# Fitting a minibinder to the ATP synthase epsilon chain

A tyrosine sits on a beta strand of the ATP synthase epsilon chain from Mycoplasmatota, offering a binder both an aromatic ring to lean on and a hydroxyl for hydrogen bonding. This chain is our target, and the starting design is a 67-residue minibinder that meets it with two helices.

Target sequence: MAENSYQFKILTPVGVKFNGEILRAEVRTPEGYIALMANNAPLVATAAPHVIYITHLDGRREAGIIDQATIYATRKIAKVFSLDFIWAKDVDVQAAKIAKQKLEARIKELTNHQEISAIELKLQYELLKLRESNHK

Starting binder: DEERRERLRIAFQQLQRVLVAILQEELRRRARRRRRGGGRDEEEEEEEDELDERFFNRVQGLRAALQ

Every structure and every effect on binding described here is a computational prediction, not a measurement. Each variant makes replacements in the current lead, the best binder so far, and is compared with it.

## 1. F12Y, D52N and F56V

Together, F12Y, D52N and F56V are predicted to weaken binding greatly. In the starting binder, Phe12 rests on the target's Pro13, Ser82 and Leu83, Asp52 forms salt bridges with its Lys9 and Lys79, and Phe56 covers its Leu11, Gly15 and Val16.

The replacements add a hydroxyl, remove a charge and shrink a hydrophobic side chain. The variant cannot be placed reliably on the target, so its new contacts are unknown.

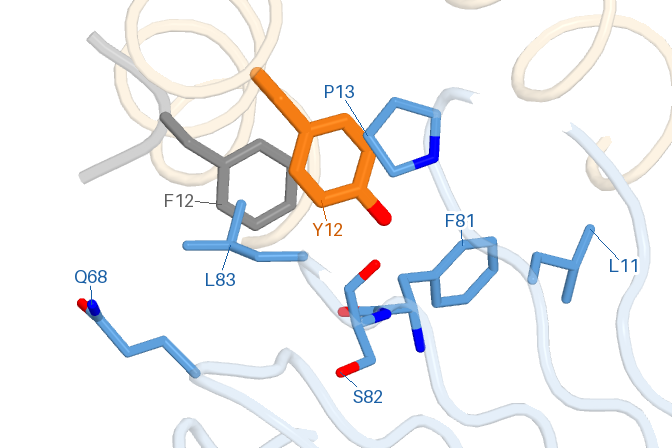
F12Y near target Pro13, Ser82 and Leu83, with the old side chain in gray, the new one in orange and target residues in blue. In every panel, a dashed line is a polar contact in that particular model; the text counts only contacts that most of the models share.

## 2. D52E

On its own, D52E is expected to reduce affinity. Glutamate keeps the salt bridges to target Lys9 and Lys79, but the binder's Arg30 and Glu48 lose their hydrogen bonds to target Tyr72. The charge is unchanged, so the extra methylene may be nudging neighboring parts of the interface out of place.

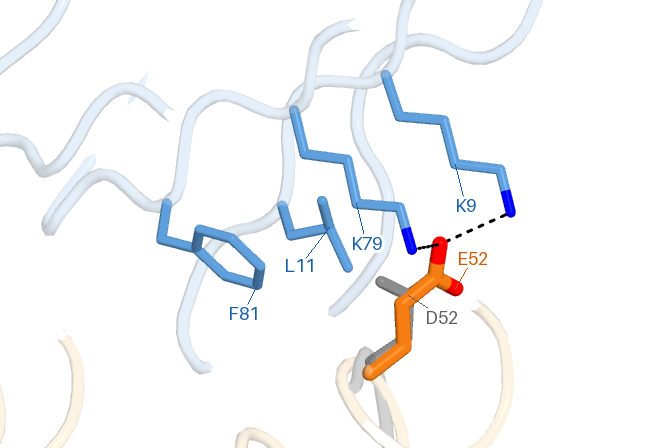
D52E beside target Lys9, Leu11 and Lys79.

## 3. E6M

Computed binding goes up with E6M. The binder's Glu6 forms a salt bridge with target Arg106, whereas methionine lies against Glu115 and Ile119 in the target's helical region. Binder Glu3 takes over the pairing with that arginine, so the design appears to gain nonpolar contact while preserving the charge interaction. Although binder Asp49 loses its bridge to target Lys9, this variant becomes the current lead.

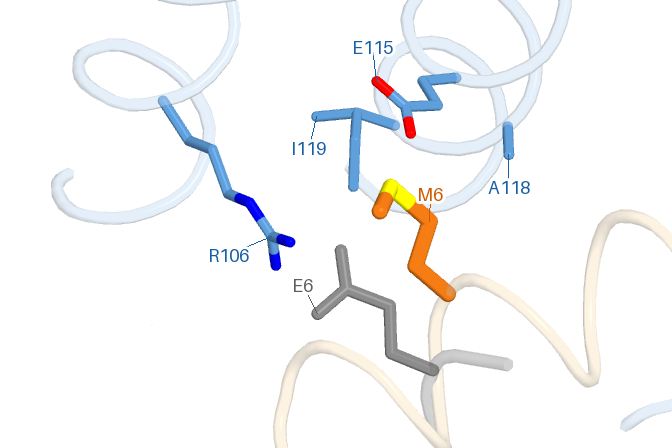
E6M among target Arg106, Glu115 and Ile119.

## 4. E2A, R9S and E26V

The combination of E2A, R9S and E26V is predicted to strengthen binding. Binder Arg9 pairs with target Asp67 but also sits near the positive charge of target Lys122. Serine gives up the salt bridge, removes that likely repulsion and still hydrogen bonds to target Gln68, now through its backbone too.

Binder Ala2 meets target Arg106 and binder Val26 grazes target Tyr72, where neither glutamate has a lasting contact. The binder's Arg5 also gains a salt bridge to target Glu126. The credit cannot be divided, and all three replacements pass into the current lead.

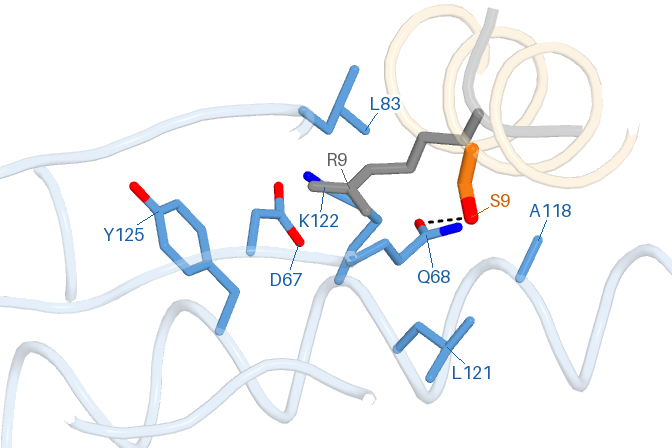
R9S with target Asp67, Gln68, Ala118 and Lys122.

## 5. L19F, D52E and R63L

Making L19F, D52E and R63L at once is expected to hurt. Binder position 19 keeps its contact with target Thr70 but loses target Phe81, and position 52 no longer holds either of its lysine partners. Binder Leu63 spreads over the target's Leu11, Thr12, Pro13 and Phe81, but cannot make arginine's hydrogen bond to the Pro13 backbone. The lost polar interactions may outweigh the new packing.

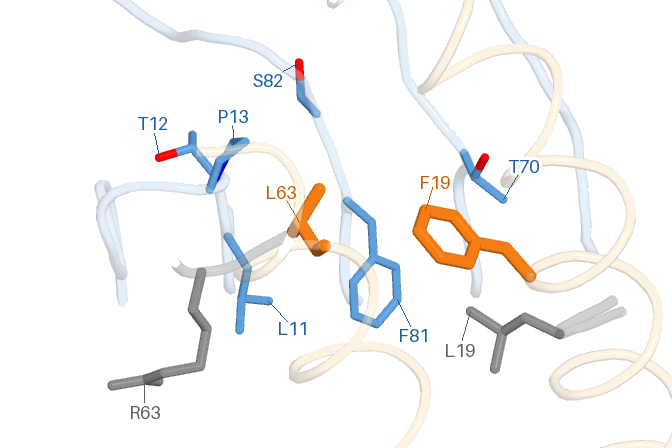
R63L and L19F near target Pro13, Thr70 and Phe81, with the old binder overlaid on the new pose.

## 6. Q13E, V20A and D52S

With Q13E, V20A and D52S, computed binding goes down sharply. Binder Ser52 offers a hydrogen bond to target Lys79 in place of aspartate's salt bridges, and binder Ala20 only skims target Val44, which valine sits firmly against. Binder position 13 stays on the fringe. Lost charge pairing and looser hydrophobic contact are both plausible causes.

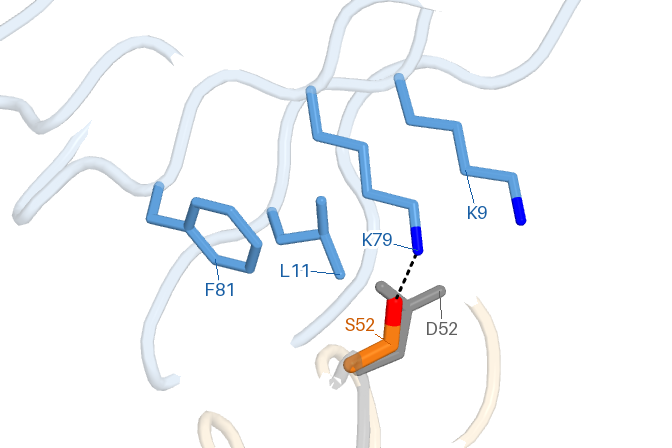
D52S beside target Lys9, Leu11 and Lys79.

## 7. S9V, I10Y and E48Y

S9V, I10Y and E48Y are expected to reduce affinity substantially. Binder Val9 loses serine's hydrogen bonds to target Gln68, and binder Tyr10 only brushes the target's Gln114, Glu115 and Ala118, where isoleucine nestles.

On the binder's second helix, Tyr48 still lies against target Ile77 and Lys79. However, it lacks glutamate's salt bridge to that lysine and its hydrogen bond to target Tyr72, so both helices give up polar interactions.

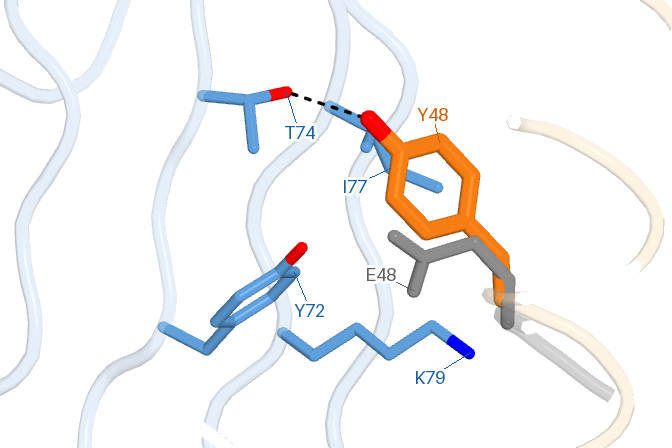
E48Y among target Tyr72, Ile77 and Lys79.

## 8. F12W, L27Y and E48Y

This variant carries F12W, L27Y and E48Y, which are predicted to weaken binding. Binder Trp12 keeps phenylalanine's contacts, adds the target's Pro13 and Phe81, and hydrogen bonds to its Gln68 backbone. Meanwhile, binder positions 27 and 48 both let go of target Tyr72, and the latter loses its salt bridge to target Lys79. Those losses could mask a useful tryptophan, but this variant cannot tell us.

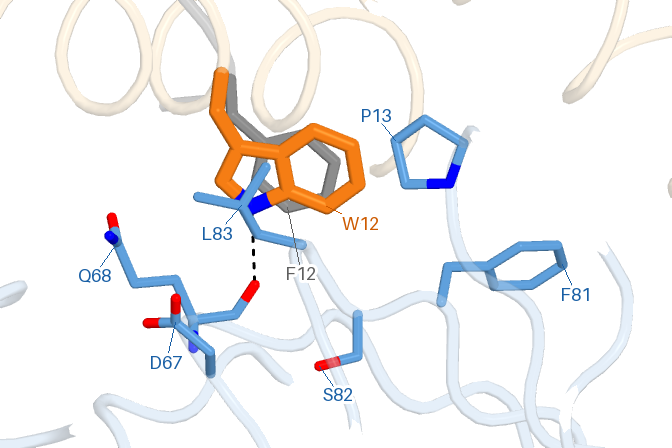
F12W surrounded by target Pro13, Gln68, Phe81 and Leu83.

## 9. L19F

L19F alone leaves computed binding about the same. Leucine touches target Thr70 and Phe81, while phenylalanine touches only the latter, and binder Gln16 picks up target Thr46. The ring seems to be tolerated, which suggests that the decline in variant 5 involves its other replacements. The current lead keeps leucine.

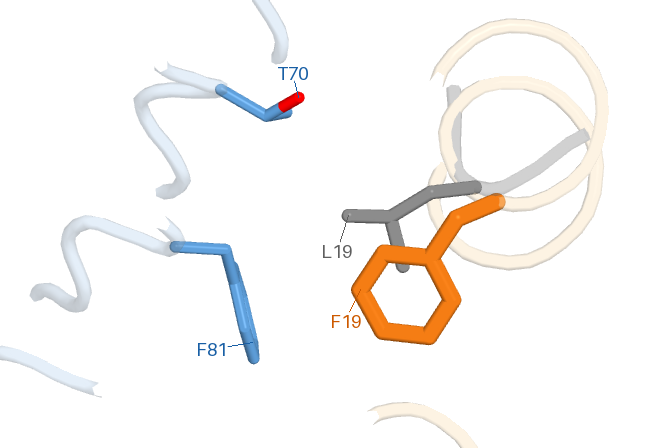
L19F next to target Thr70 and Phe81.

## 10. L19Y, L23W and D41W

A large drop in affinity is predicted for L19Y, L23W and D41W. Binder Tyr19 has no stable contact, losing leucine's hold on target Thr70 and Phe81. Binder Trp23 retains the target's Val44, Tyr72 and Phe81 and adds Thr70, while binder Trp41 leans on target Lys76 without aspartate's salt bridge. Enlarging two side chains a helical turn apart may crowd the interface, and the missing charge could matter too.

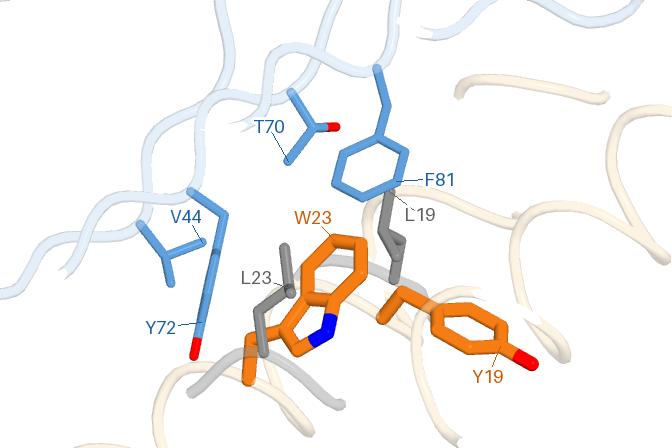
L23W and L19Y with target Val44, Thr70, Tyr72 and Phe81.

## 11. R30I, F55M and F56I

R30I, F55M and F56I are expected to hurt considerably. The binder's Phe55 and Phe56 together cover the target's Leu11, Thr12, Gly15, Val16 and Phe81. Of these, methionine retains only Phe81 and isoleucine only Leu11, probably because neither has the breadth of an aromatic ring. Binder Ile30 also forfeits arginine's hydrogen bond to target Tyr72.

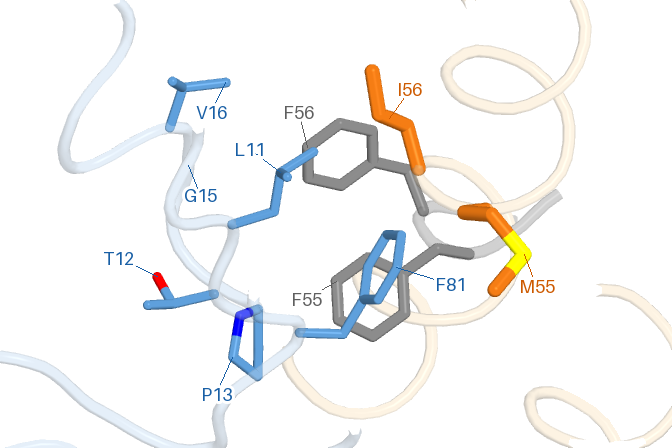
F55M and F56I near target Leu11, Thr12, Gly15, Val16 and Phe81.

## 12. Q24R, L62E and R63K

Predicted affinity holds roughly steady with Q24R, L62E and R63K. Binder Arg24 contacts target Val44 as glutamine does, and binder Lys63 preserves the hydrogen bond to the backbone of target Pro13. Binder position 62 has only a glancing contact to lose. The binder's Leu66 also comes away from the target, with little apparent net cost. None of these replacements is carried forward.

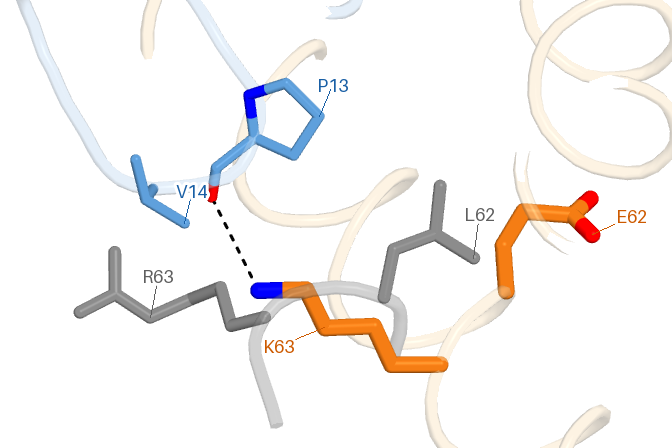
R63K and L62E beside target Pro13 and Val14, with the old binder overlaid on the new pose.

## 13. L19M

L19M is expected to make little difference to binding. Like phenylalanine, methionine keeps leucine's contact with target Phe81 and drops the one with target Thr70. This position seems to accept several nonpolar shapes, and the current lead stays as it is.

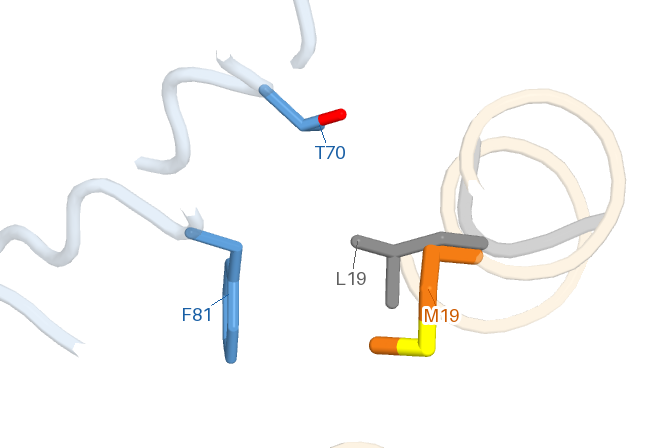
L19M next to target Thr70 and Phe81.

## 14. S9W, L27H and D52Y

Computed binding falls steeply with S9W, L27H and D52Y. In the current lead, Ser9 hydrogen bonds to target Gln68, Leu27 rests on target Pro42 and Tyr72, and Asp52 pairs with target Lys9 and Lys79. Rings at all three positions could disturb much of the interface, but no dependable bound structure emerges to show how.

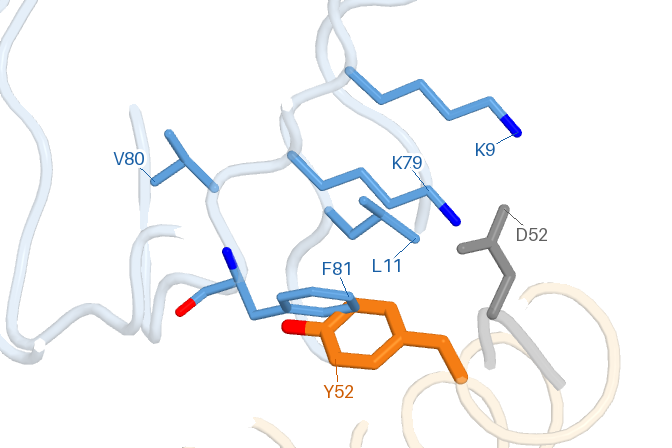
D52Y near target Lys9, Leu11 and Lys79, with the variant overlaid on the earlier design's pose.

## 15. Q14E, D52L and R63L

Q14E, D52L and R63L are predicted to weaken binding markedly. Binder Leu52 cannot pair with the target's lysines and merely grazes its Tyr72. Binder Leu63 still touches target Pro13 but loses the hydrogen bond, while binder Glu14 just reaches target Gln114. The binder's Leu23 and Arg30 lose contacts as well, suggesting a wider shift once the polar anchors are gone.

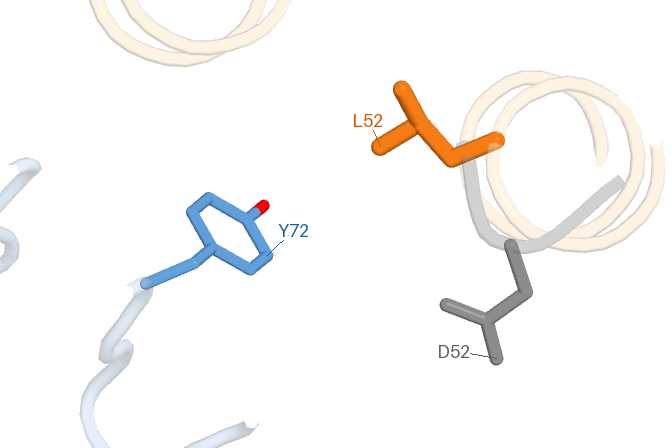
D52L and target Tyr72, with the old binder overlaid on the new pose.

## 16. R5Q, R30H and R63L

Replacing three arginines through R5Q, R30H and R63L is expected to reduce affinity. Binder position 5 trades its salt bridge with target Glu126 for a hydrogen bond to target Lys122. Binder His30 lies against target Thr74 instead of bonding to target Tyr72, and binder Leu63 gains packing but loses the bond to target Pro13. Each arginine has a specific polar partner, and any of these losses could contribute.

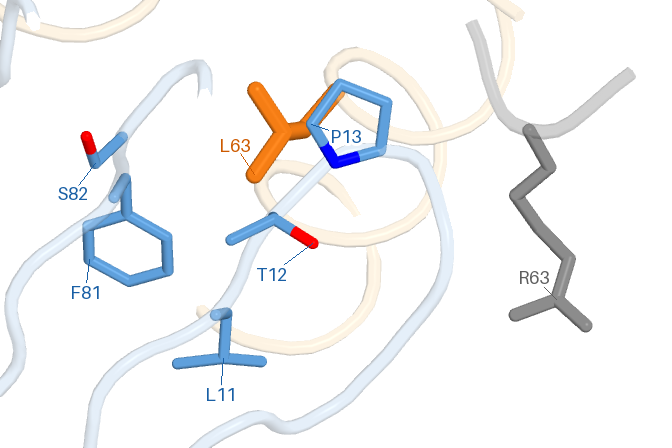
R63L among target Leu11, Thr12, Pro13 and Phe81, with the old binder overlaid on the new pose.

## 17. F55I

With F55I alone, computed binding goes down. Isoleucine keeps the target's Phe81 but loses its Leu11 and Thr12. Binder Leu19 also comes off target Thr70 and Phe81, and binder Phe56 off target Leu11. The ring therefore appears both to cover the strands and to support the packing around it, which a shorter, branched side chain does less well.

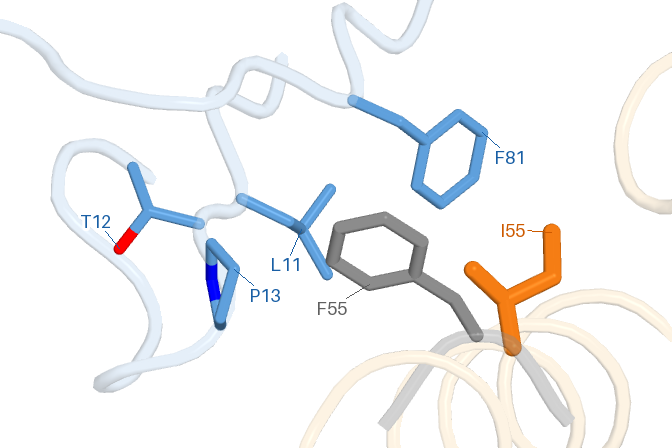
F55I with target Leu11, Thr12 and Phe81.

## 18. Q14R

No appreciable change in affinity is predicted for Q14R. Glutamine makes no lasting contact, and arginine only just reaches target Gln114. The position probably lies too far to the edge for this replacement to matter, and it is not kept.

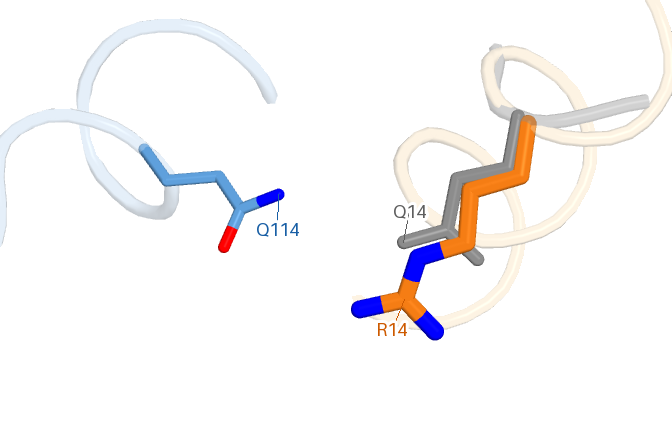
Q14R near target Gln114.

## What the target wants from a binder

The best design overall is variant 4, which carries E2A, E6M, R9S and E26V. It is predicted to bind far more strongly than the starting design, and its interface is modelled with confidence.

Final binder: DAERRMRLSIAFQQLQRVLVAILQEVLRRRARRRRRGGGRDEEEEEEEDELDERFFNRVQGLRAALQ

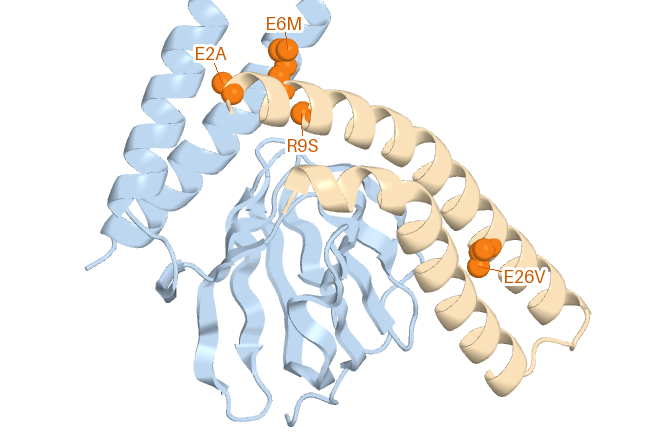
The final complex, with the target in pale blue, the binder in pale orange and side chains that differ from the start as orange spheres.

Against the target's helices, the predictions favor methionine at binder position 6, where it meets target Leu110, Glu115 and Ile119. A small polar serine at position 9 fits beside target Gln68 and Lys122, although its support comes jointly with the binder's Ala2 and Val26.

Across the target's strands, they favor a hydrophobic face built from binder Phe12, Leu19, Val20, Leu23, Leu27, Phe55 and Phe56. The clearest evidence is for phenylalanine over isoleucine at position 55, while position 19 accepts leucine, methionine or phenylalanine.

Around that face, they favor well-placed polar groups. Binder Asp52 suits target Lys9 and Lys79, and even glutamate is predicted to bind less well. Evidence from combined replacements also supports keeping binder Glu48 and Arg30 for target Tyr72, and a hydrogen bond donor, arginine or lysine, at position 63 for the backbone of target Pro13. The predictions argue against trading these polar partners for extra packing, shrinking the phenylalanines of the binder's second helix, or adding several bulky rings at once.